The site on bacterial diaminohydroxyphosphoribosylaminopyrimidine deaminase posed a problem of mixed chemistry. Much of it was loop, with backbone groups available for hydrogen bonding, and the target's charged Arg79, Glu85 and Lys89 lay among its nonpolar Val52, Val77 and Pro81. A binder had to cover that surface while compensating polar groups for the water they lost.

Target sequence: MLKSHMLKALALSKSALPNCKPNPPVGCVLVDGDQIVSEGFTQPIGCNHAEVEALNKYSGSMDNITAYVTLEPCSFVGRTPACAETLVKSGIKKVVVAMLDPDPRNRGKGIAILREAGVEVEVGLCSEQVSEFLTPYLGKS

The starting design, a 69-residue minibinder with two helices: QYDYEEPEADLTPSEREDERRHEELVRRYKRIKEERGININDPEYEEVFRERFEFSQRAAARIERRRQQ

Predicted starting complex, target first:
């Protein structure tokens, strides 16, 4: 796991502002070996989340792909599929998450969906840096 | 994360019909989840996931186009 990939995801997440509101600004990179092969950040409300943006821009094999995402993928479903479910359906093998979602409706549940489907999940990489930026945007759910 | 519904006045008749079909699809998903839980290997779950995902992409593209006008 490389801090540089998570820090890139964090930098991308800042590009989501202000148009992502009221959704939190999230960033995601897909990495093959040591190479970033796709990037995404939270689009305007009603549009794609970071994970889906990154997945949509990548058309190669998922066999060696790790996703680095700044916030725990969502687990609850409104009108669109949850990002954790979409990651599972993509065939991704490993997801690195900087911080858990503090929203009790999601906390730990996105991680559980991934792990139950056999996806390797690491939590905590760059968590202090990410939470310093992201936490102000998470308190309104 | 927030659900977003476009104002009905912004939609064409075919887009409104797509929204109506999607509402039925969401109800079908909720019944599957209630009765059987989330099982990603269930063919019915897979079909419903795919259709909901495809709808989400059509809606996102439409919203993005309107933001650029």
């Amino acid at each position: 796991m490389l801090k540089s990939h998570m820090l890139k995801a964090l930098a991308l997440s800042k590009s989501a502002l202000p148009n992502c509101k009221p959704n939190p600004p999230v960033g995601c990179v897909l990495v093959d070996g040591d190479q970033i092969v796709s990037e995404g950040f939270t689009q305007p409300i009603g549009c794609n989340h970071a994970e889906v943006e990154a997945l949509n821009k990548y058309s190669g094999s998922m066999d060696n792909i790790t996703a680095y995402v700044t916030l725990e993928p969502c687990s609850f479903v409104g009108r669109t599929p949850a990002c954790a479910e979409t990651l599972v359906k993509s065939g991704i093998k490993k997801v690195v998450v900087a911080m858990l979602d503090p929203d009790p409706r999601n906390r730990g549940k996105g991680i559980a969906i991934l792990r139950e489907a056999g996806v390797e999940v690491e939590v905590g990489l760059c968590s202090e840096q990410v939470s310093e930026f992201l936490t102000p945007y998470l308190g309104k759910s | 994360q927030y659900d977003y519904e476009e104002p009905e006045a912004d939609l064409t008749p075919s887009e409104r019909e797509d929204e109506r079909r999607h509402e039925e699809l969401v109800r079908r998903y909720k019944r599957i989840k209630e009765e059987r839980g989330i099982n990603i290997n269930d063919p019915e779950y897979e079909e419903v996931f795919r259709e909901r995902f495809e709808f989400s992409q059509r809606a996102a593209a439409r919203i993005e186009r309107r933001r650029q006008q």

All structures and changes in binding described here were computed, and none was measured. Each candidate carried one substitution in the current lead, which was initially the starting design.

## Candidate 1: position 53

The predicted affinity of the Phe53 to Asp variant came out far behind the current lead. On the binder's second helix, Phe53 had rested against target Val52 and Thr86. With Asp, no reliable bound arrangement emerged, plausibly because a short, charged group could not replace the ring's broad nonpolar surface.

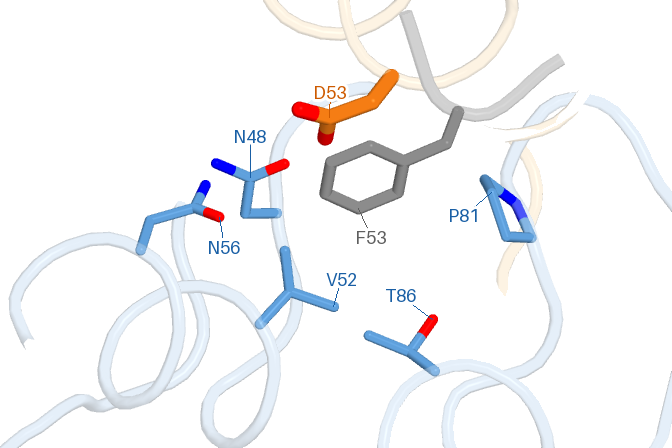
Phe53 to Asp near target Val52 and Thr86, with the old side chain gray, the new one orange and target residues blue. In every panel, a dashed line is a polar contact in that particular model; the text follows the consensus of the predictions, so the two can differ.

## Candidate 2: position 3

Modeling suggested that, with Asp3 to Asn, the binder retained its affinity. In the N-terminal loop, Asp3 had touched target Gly78 and Arg79 and hydrogen-bonded to the latter's backbone. Asn made no lasting contact, and binder Glu5 lost its salt bridge to target Arg79, while binder Phe55 settled against that arginine, perhaps compensating. Asp3 was kept.

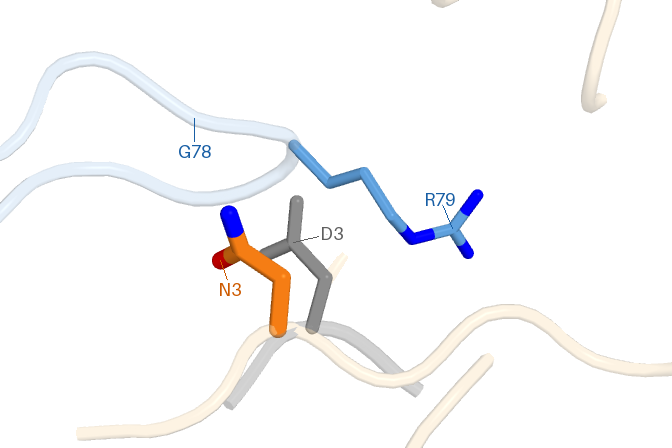
Asp3 to Asn, with target Gly78 and Arg79.

## Candidate 3: position 60

Ala60 to Tyr was flagged sharply down in predicted affinity. The alanine methyl, on the second helix, had sat against target Cys47, and the variant could not be placed with confidence. The helix probably ran too close to the target there to admit a phenol ring.

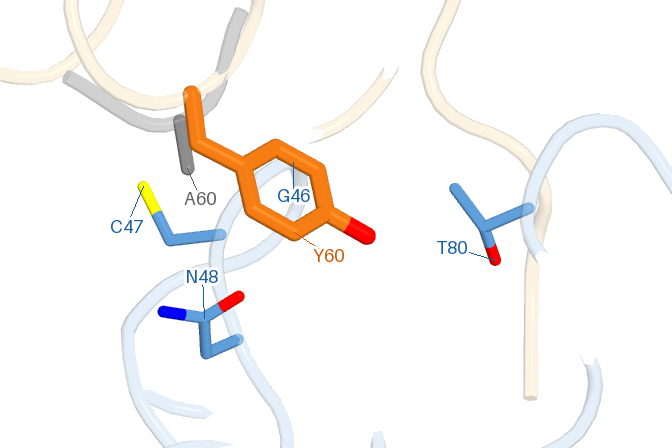
Ala60 to Tyr, with target Gly46, Cys47 and Asn48.

## Candidate 4: position 53

Set against the current lead, Phe53 to Ala fell far behind in computed affinity. Removing the ring that had covered target Val52 and Thr86 left the binding mode uncertain. Since alanine added no charge, lost packing alone seemed enough to explain a large drop.

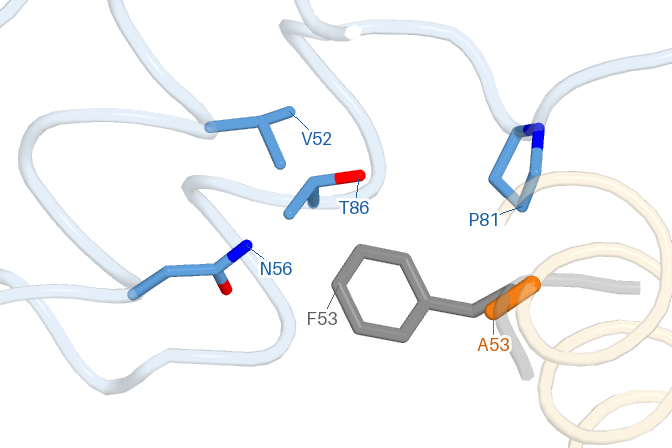
Phe53 to Ala, with target Val52, Pro81 and Thr86.

## Candidate 5: position 1

Modeling indicated that affinity held after Gln1 to Asn. The terminal glutamine had lain against target His49 and Cys74, whereas the shorter amide only grazed target Asn23. Binder Tyr2 took over the vacated contacts and added target Phe76, giving up target Pro22 and Asn23. The exchange appeared to balance and was not adopted.

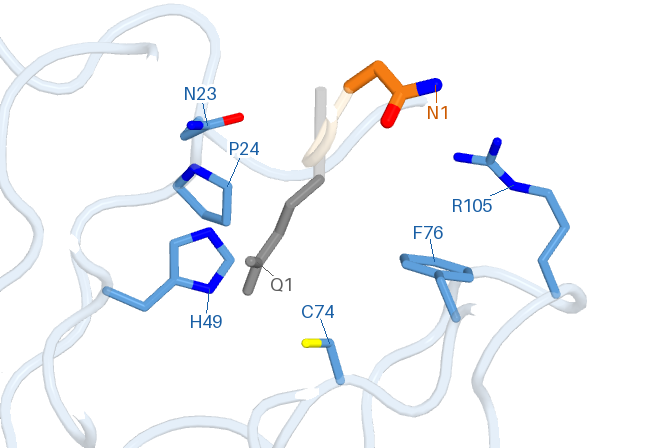
Gln1 to Asn, with target Asn23, His49 and Cys74.

## Candidate 6: position 29

For Tyr29 to His, the predicted affinity flag was up. On the first helix, tyrosine had contacted target Val77 and hydrogen-bonded to target Glu85; histidine kept only the hydrogen bond. Binder Lys33 gained a salt bridge to that glutamate, and binder Ile38 packed against it, although binder Glu5 and Ile40 lost their hold on target Arg79 and Val88, respectively. The smaller ring may have let its neighbors close around the carboxylate. This became the current lead.

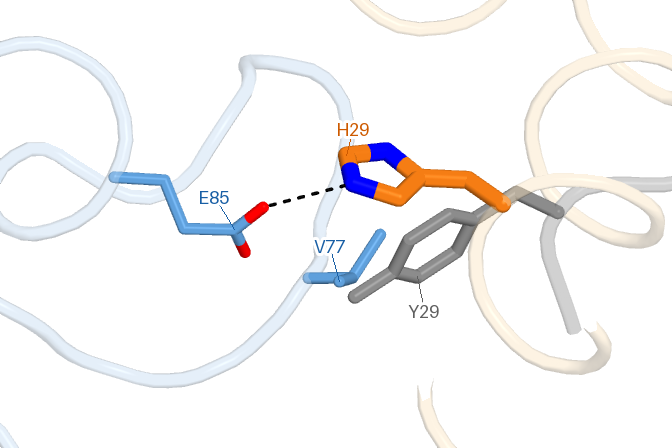
Tyr29 to His, with target Val77 and Glu85.

## Candidate 7: position 62

The expected affinity of the Arg62 to Tyr variant trailed the current lead by a wide margin. Arg62, on the second helix, had been near target Arg79, so removing its charge might have eased repulsion. Instead, no dependable complex was predicted. The contacts did not explain the loss.

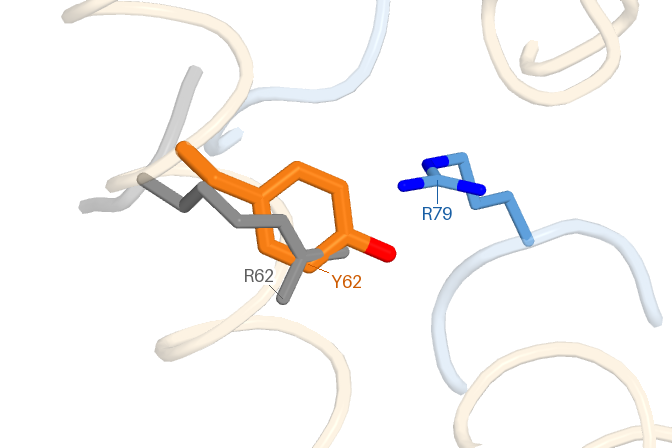
Arg62 to Tyr, with target Arg79.

## Candidate 8: position 52

In the model, the binder kept its affinity upon Arg52 to Leu. From the second helix, arginine had hydrogen-bonded to the backbone of target Gly78 and Arg79 and leaned on target Pro81. Leucine preserved just the proline contact, suggesting that those bonds did little more than repay the cost of shedding water. Arg52 stayed.

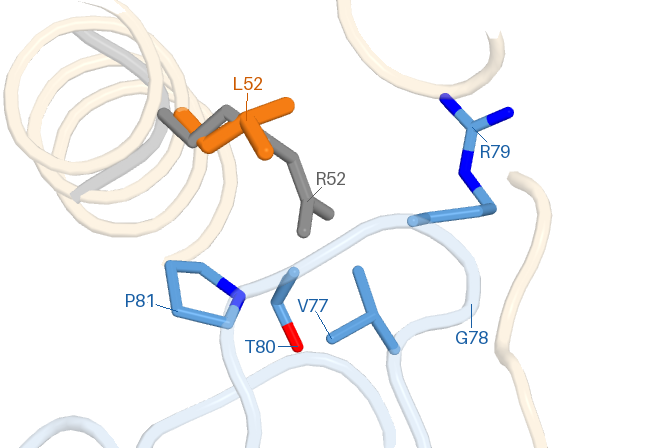
Arg52 to Leu, with target Gly78, Arg79 and Pro81.

## Candidate 9: position 5

Glu5 to Asn registered as flat in predicted affinity. In the current lead, this loop glutamate only brushed target Arg79, while asparagine formed a hydrogen bond to it. A bond from a presumably mobile loop may have been worth little, and the substitution was set aside.

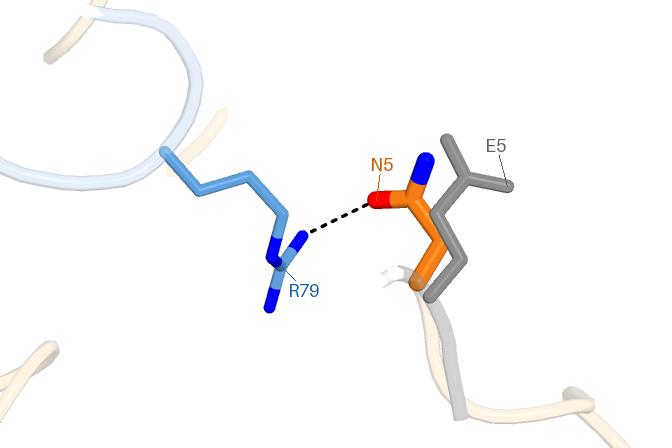
Glu5 to Asn, with target Arg79.

## Candidate 10: position 55

The computed affinity of the Phe55 to Glu variant came out far below the current lead. The ring, on the second helix, had lain against target Arg79. Glutamate found no stable partner despite its complementary charge. Among other shifts, binder Tyr4 lost its backbone hydrogen bond to that arginine, while binder His22 gained a bond to it. An aromatic face apparently suited the arginine better here than a carboxylate.

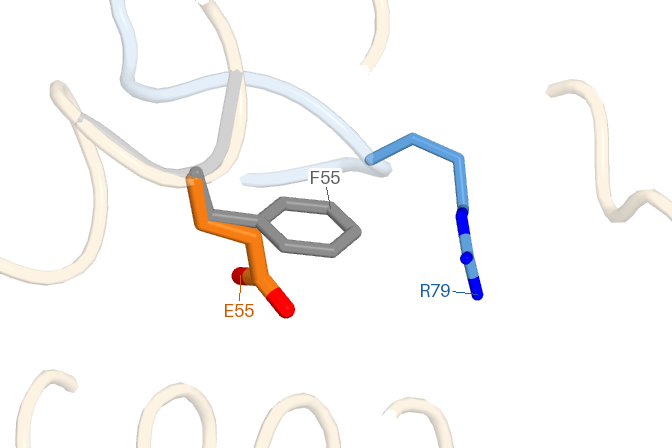
Phe55 to Glu, with target Arg79.

## Candidate 11: position 64

Modeling suggested that Glu64 to Asp left affinity about the same. Both acids, late in the second helix, scarcely reached target Cys47, so shortening the side chain probably had little to disturb. The current lead was unchanged.

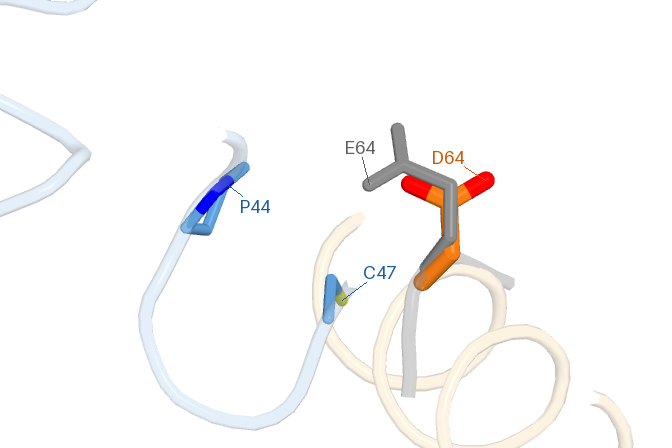
Glu64 to Asp, with target Pro44 and Cys47.

## Candidate 12: position 53

Phe53 to Leu was flagged steeply down in predicted affinity. Leucine remained hydrophobic, yet, like Asp and Ala, it gave no convincing bound structure. Together, these results suggested that the patch at target Val52 and Thr86 needed the reach and flat shape of the phenyl ring.

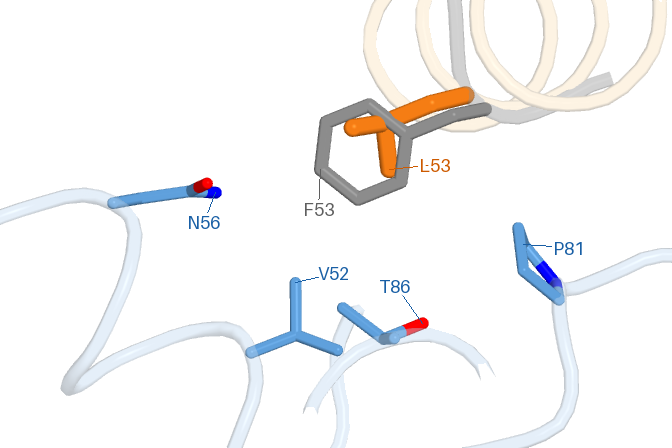
Phe53 to Leu, with target Val52, Pro81 and Thr86.

## Candidate 13: position 33

The predicted affinity of the Lys33 to Arg variant came out ahead of the current lead. On the first helix, arginine preserved lysine's packing against target Val77 and Glu85 and its salt bridge to the latter. It added a hydrogen bond to the backbone of target Ser75, and binder His29 gained contact with target Val77. The branched guanidinium likely helped by serving two acceptors at once. Arg33 was carried forward with His29.

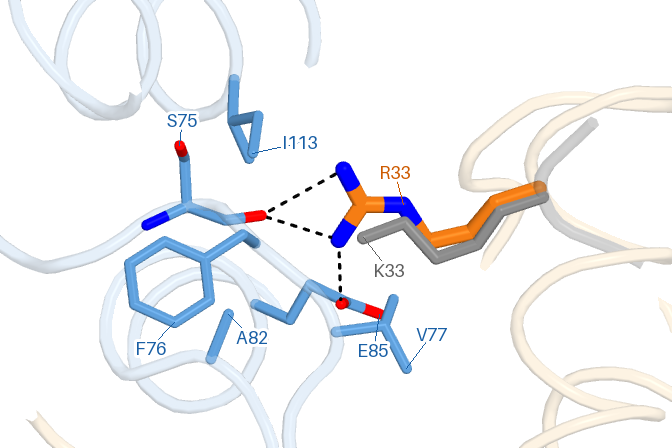
Lys33 to Arg, with target Ser75, Val77 and Glu85.

## Candidate 14: position 46

With Glu46 to Asp, the modeled binder retained its affinity. Either acid formed a salt bridge from the second helix to target Lys89, whose flexible side chain presumably absorbed the difference in reach. Glu46 was kept.

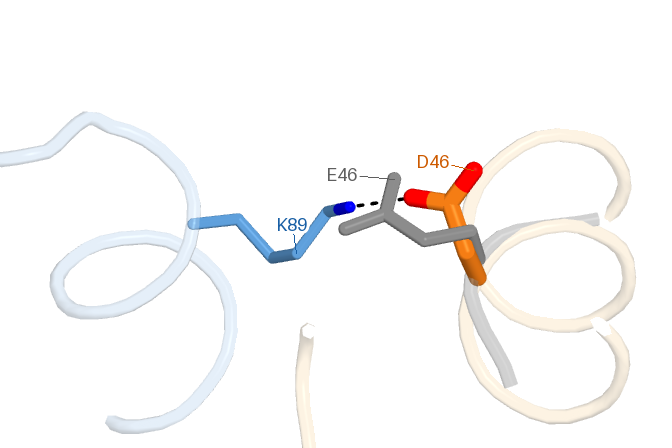
Glu46 to Asp, with target Lys89.

## Candidate 15: position 3

The predicted affinity flag for Asp3 to Glu was flat. The longer acid reproduced the contacts with target Gly78 and Arg79, including the backbone hydrogen bond, and binder Gln1 picked up target Phe76. With Asn also tolerated, this loop position seemed permissive. Asp3 again stayed.

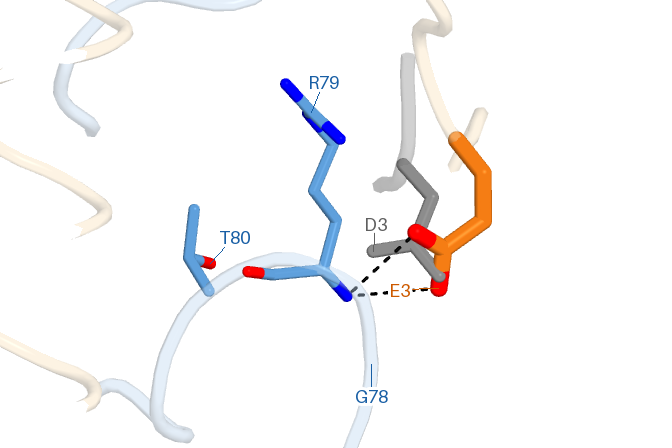
Asp3 to Glu, with target Gly78, Arg79 and Thr80.

## Candidate 16: position 22

Compared with the current lead, His22 to Asn came out ahead in computed affinity. By this stage the histidine, on the first helix, simply rested against target Arg79. Asparagine hydrogen-bonded to that residue's backbone, while binder Asp3 stopped packing against it. The compact amide may have placed a donor more favorably than the ring could. Asn22 joined His29 and Arg33 in the current lead.

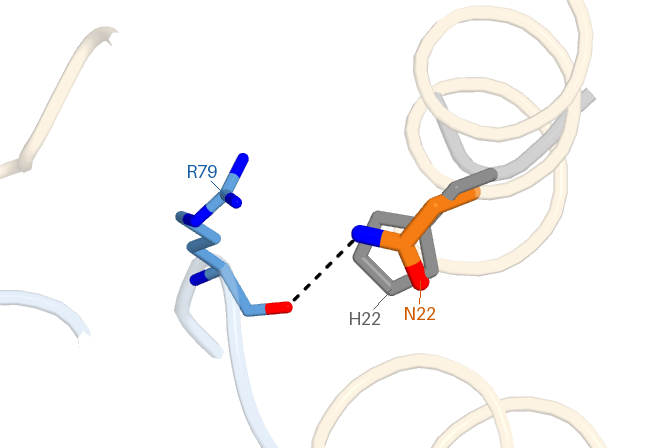
His22 to Asn, with target Arg79.

## Candidate 17: position 38

Modeling suggested that, upon Ile38 to Tyr, the binder lost affinity. From the loop between the helices, both residues contacted target Glu85 and Ile113, and tyrosine added a hydrogen bond to the glutamate. However, binder Tyr45 lost its own bond to that acid, and binder Arg33 lost both its packing there and its bond to target Ser75. Despite contacts gained elsewhere, the bulky phenol appeared to disrupt a well-arranged network. Ile38 was kept.

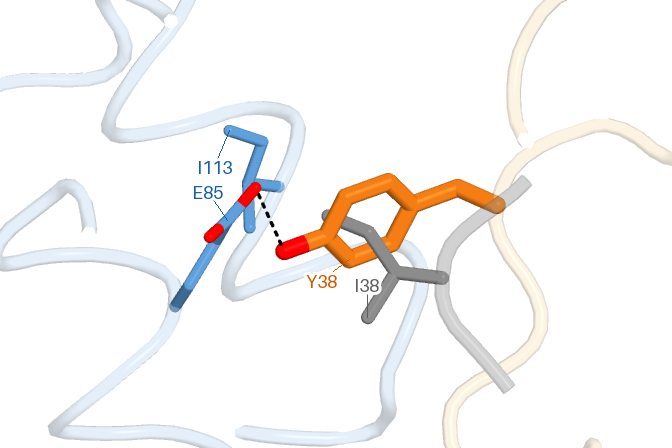
Ile38 to Tyr, with target Glu85 and Ile113.

## The resulting design

The best design was candidate 16, combining His22 to Asn, Tyr29 to His and Lys33 to Arg. Its predicted binding was far better than that of the start, and its interface was modeled with confidence.

Final sequence: QYDYEEPEADLTPSEREDERRNEELVRRHKRIREERGININDPEYEEVFRERFEFSQRAAARIERRRQQ

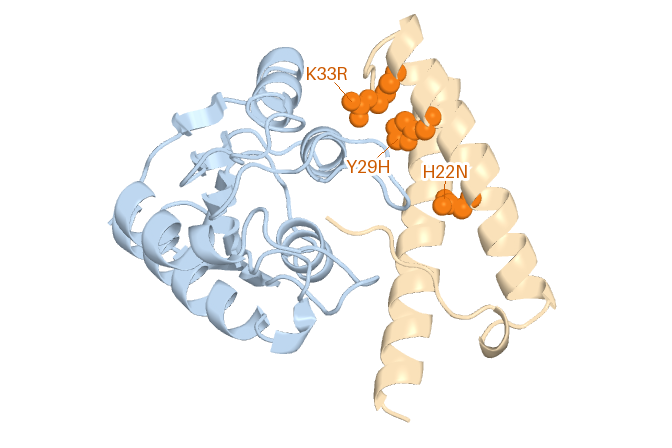
The final complex, with the target pale blue, the binder pale orange and side chains that differ from the start as orange spheres.

## What the predictions favored

On the binder's second helix, the predictions favored close shape matching: Phe53 against target Val52 and Thr86, Phe55 against target Arg79, and a small residue at position 60 facing target Cys47. Binder Arg62 was also preferred to tyrosine, for unclear reasons.

On the first helix, they favored well-placed polar groups: a short amide at 22 for the backbone of target Arg79, histidine at 29 for target Glu85, and arginine at 33 to link that glutamate with the backbone of target Ser75. Binder positions 1, 3, 5, 46, 52 and 64 tolerated the substitutions tried without benefiting.

The predictions argued against giving up the rings at binder positions 53 and 55, adding bulk at 60, or crowding the partners of target Glu85 with a large hydrogen-bond donor at binder position 38.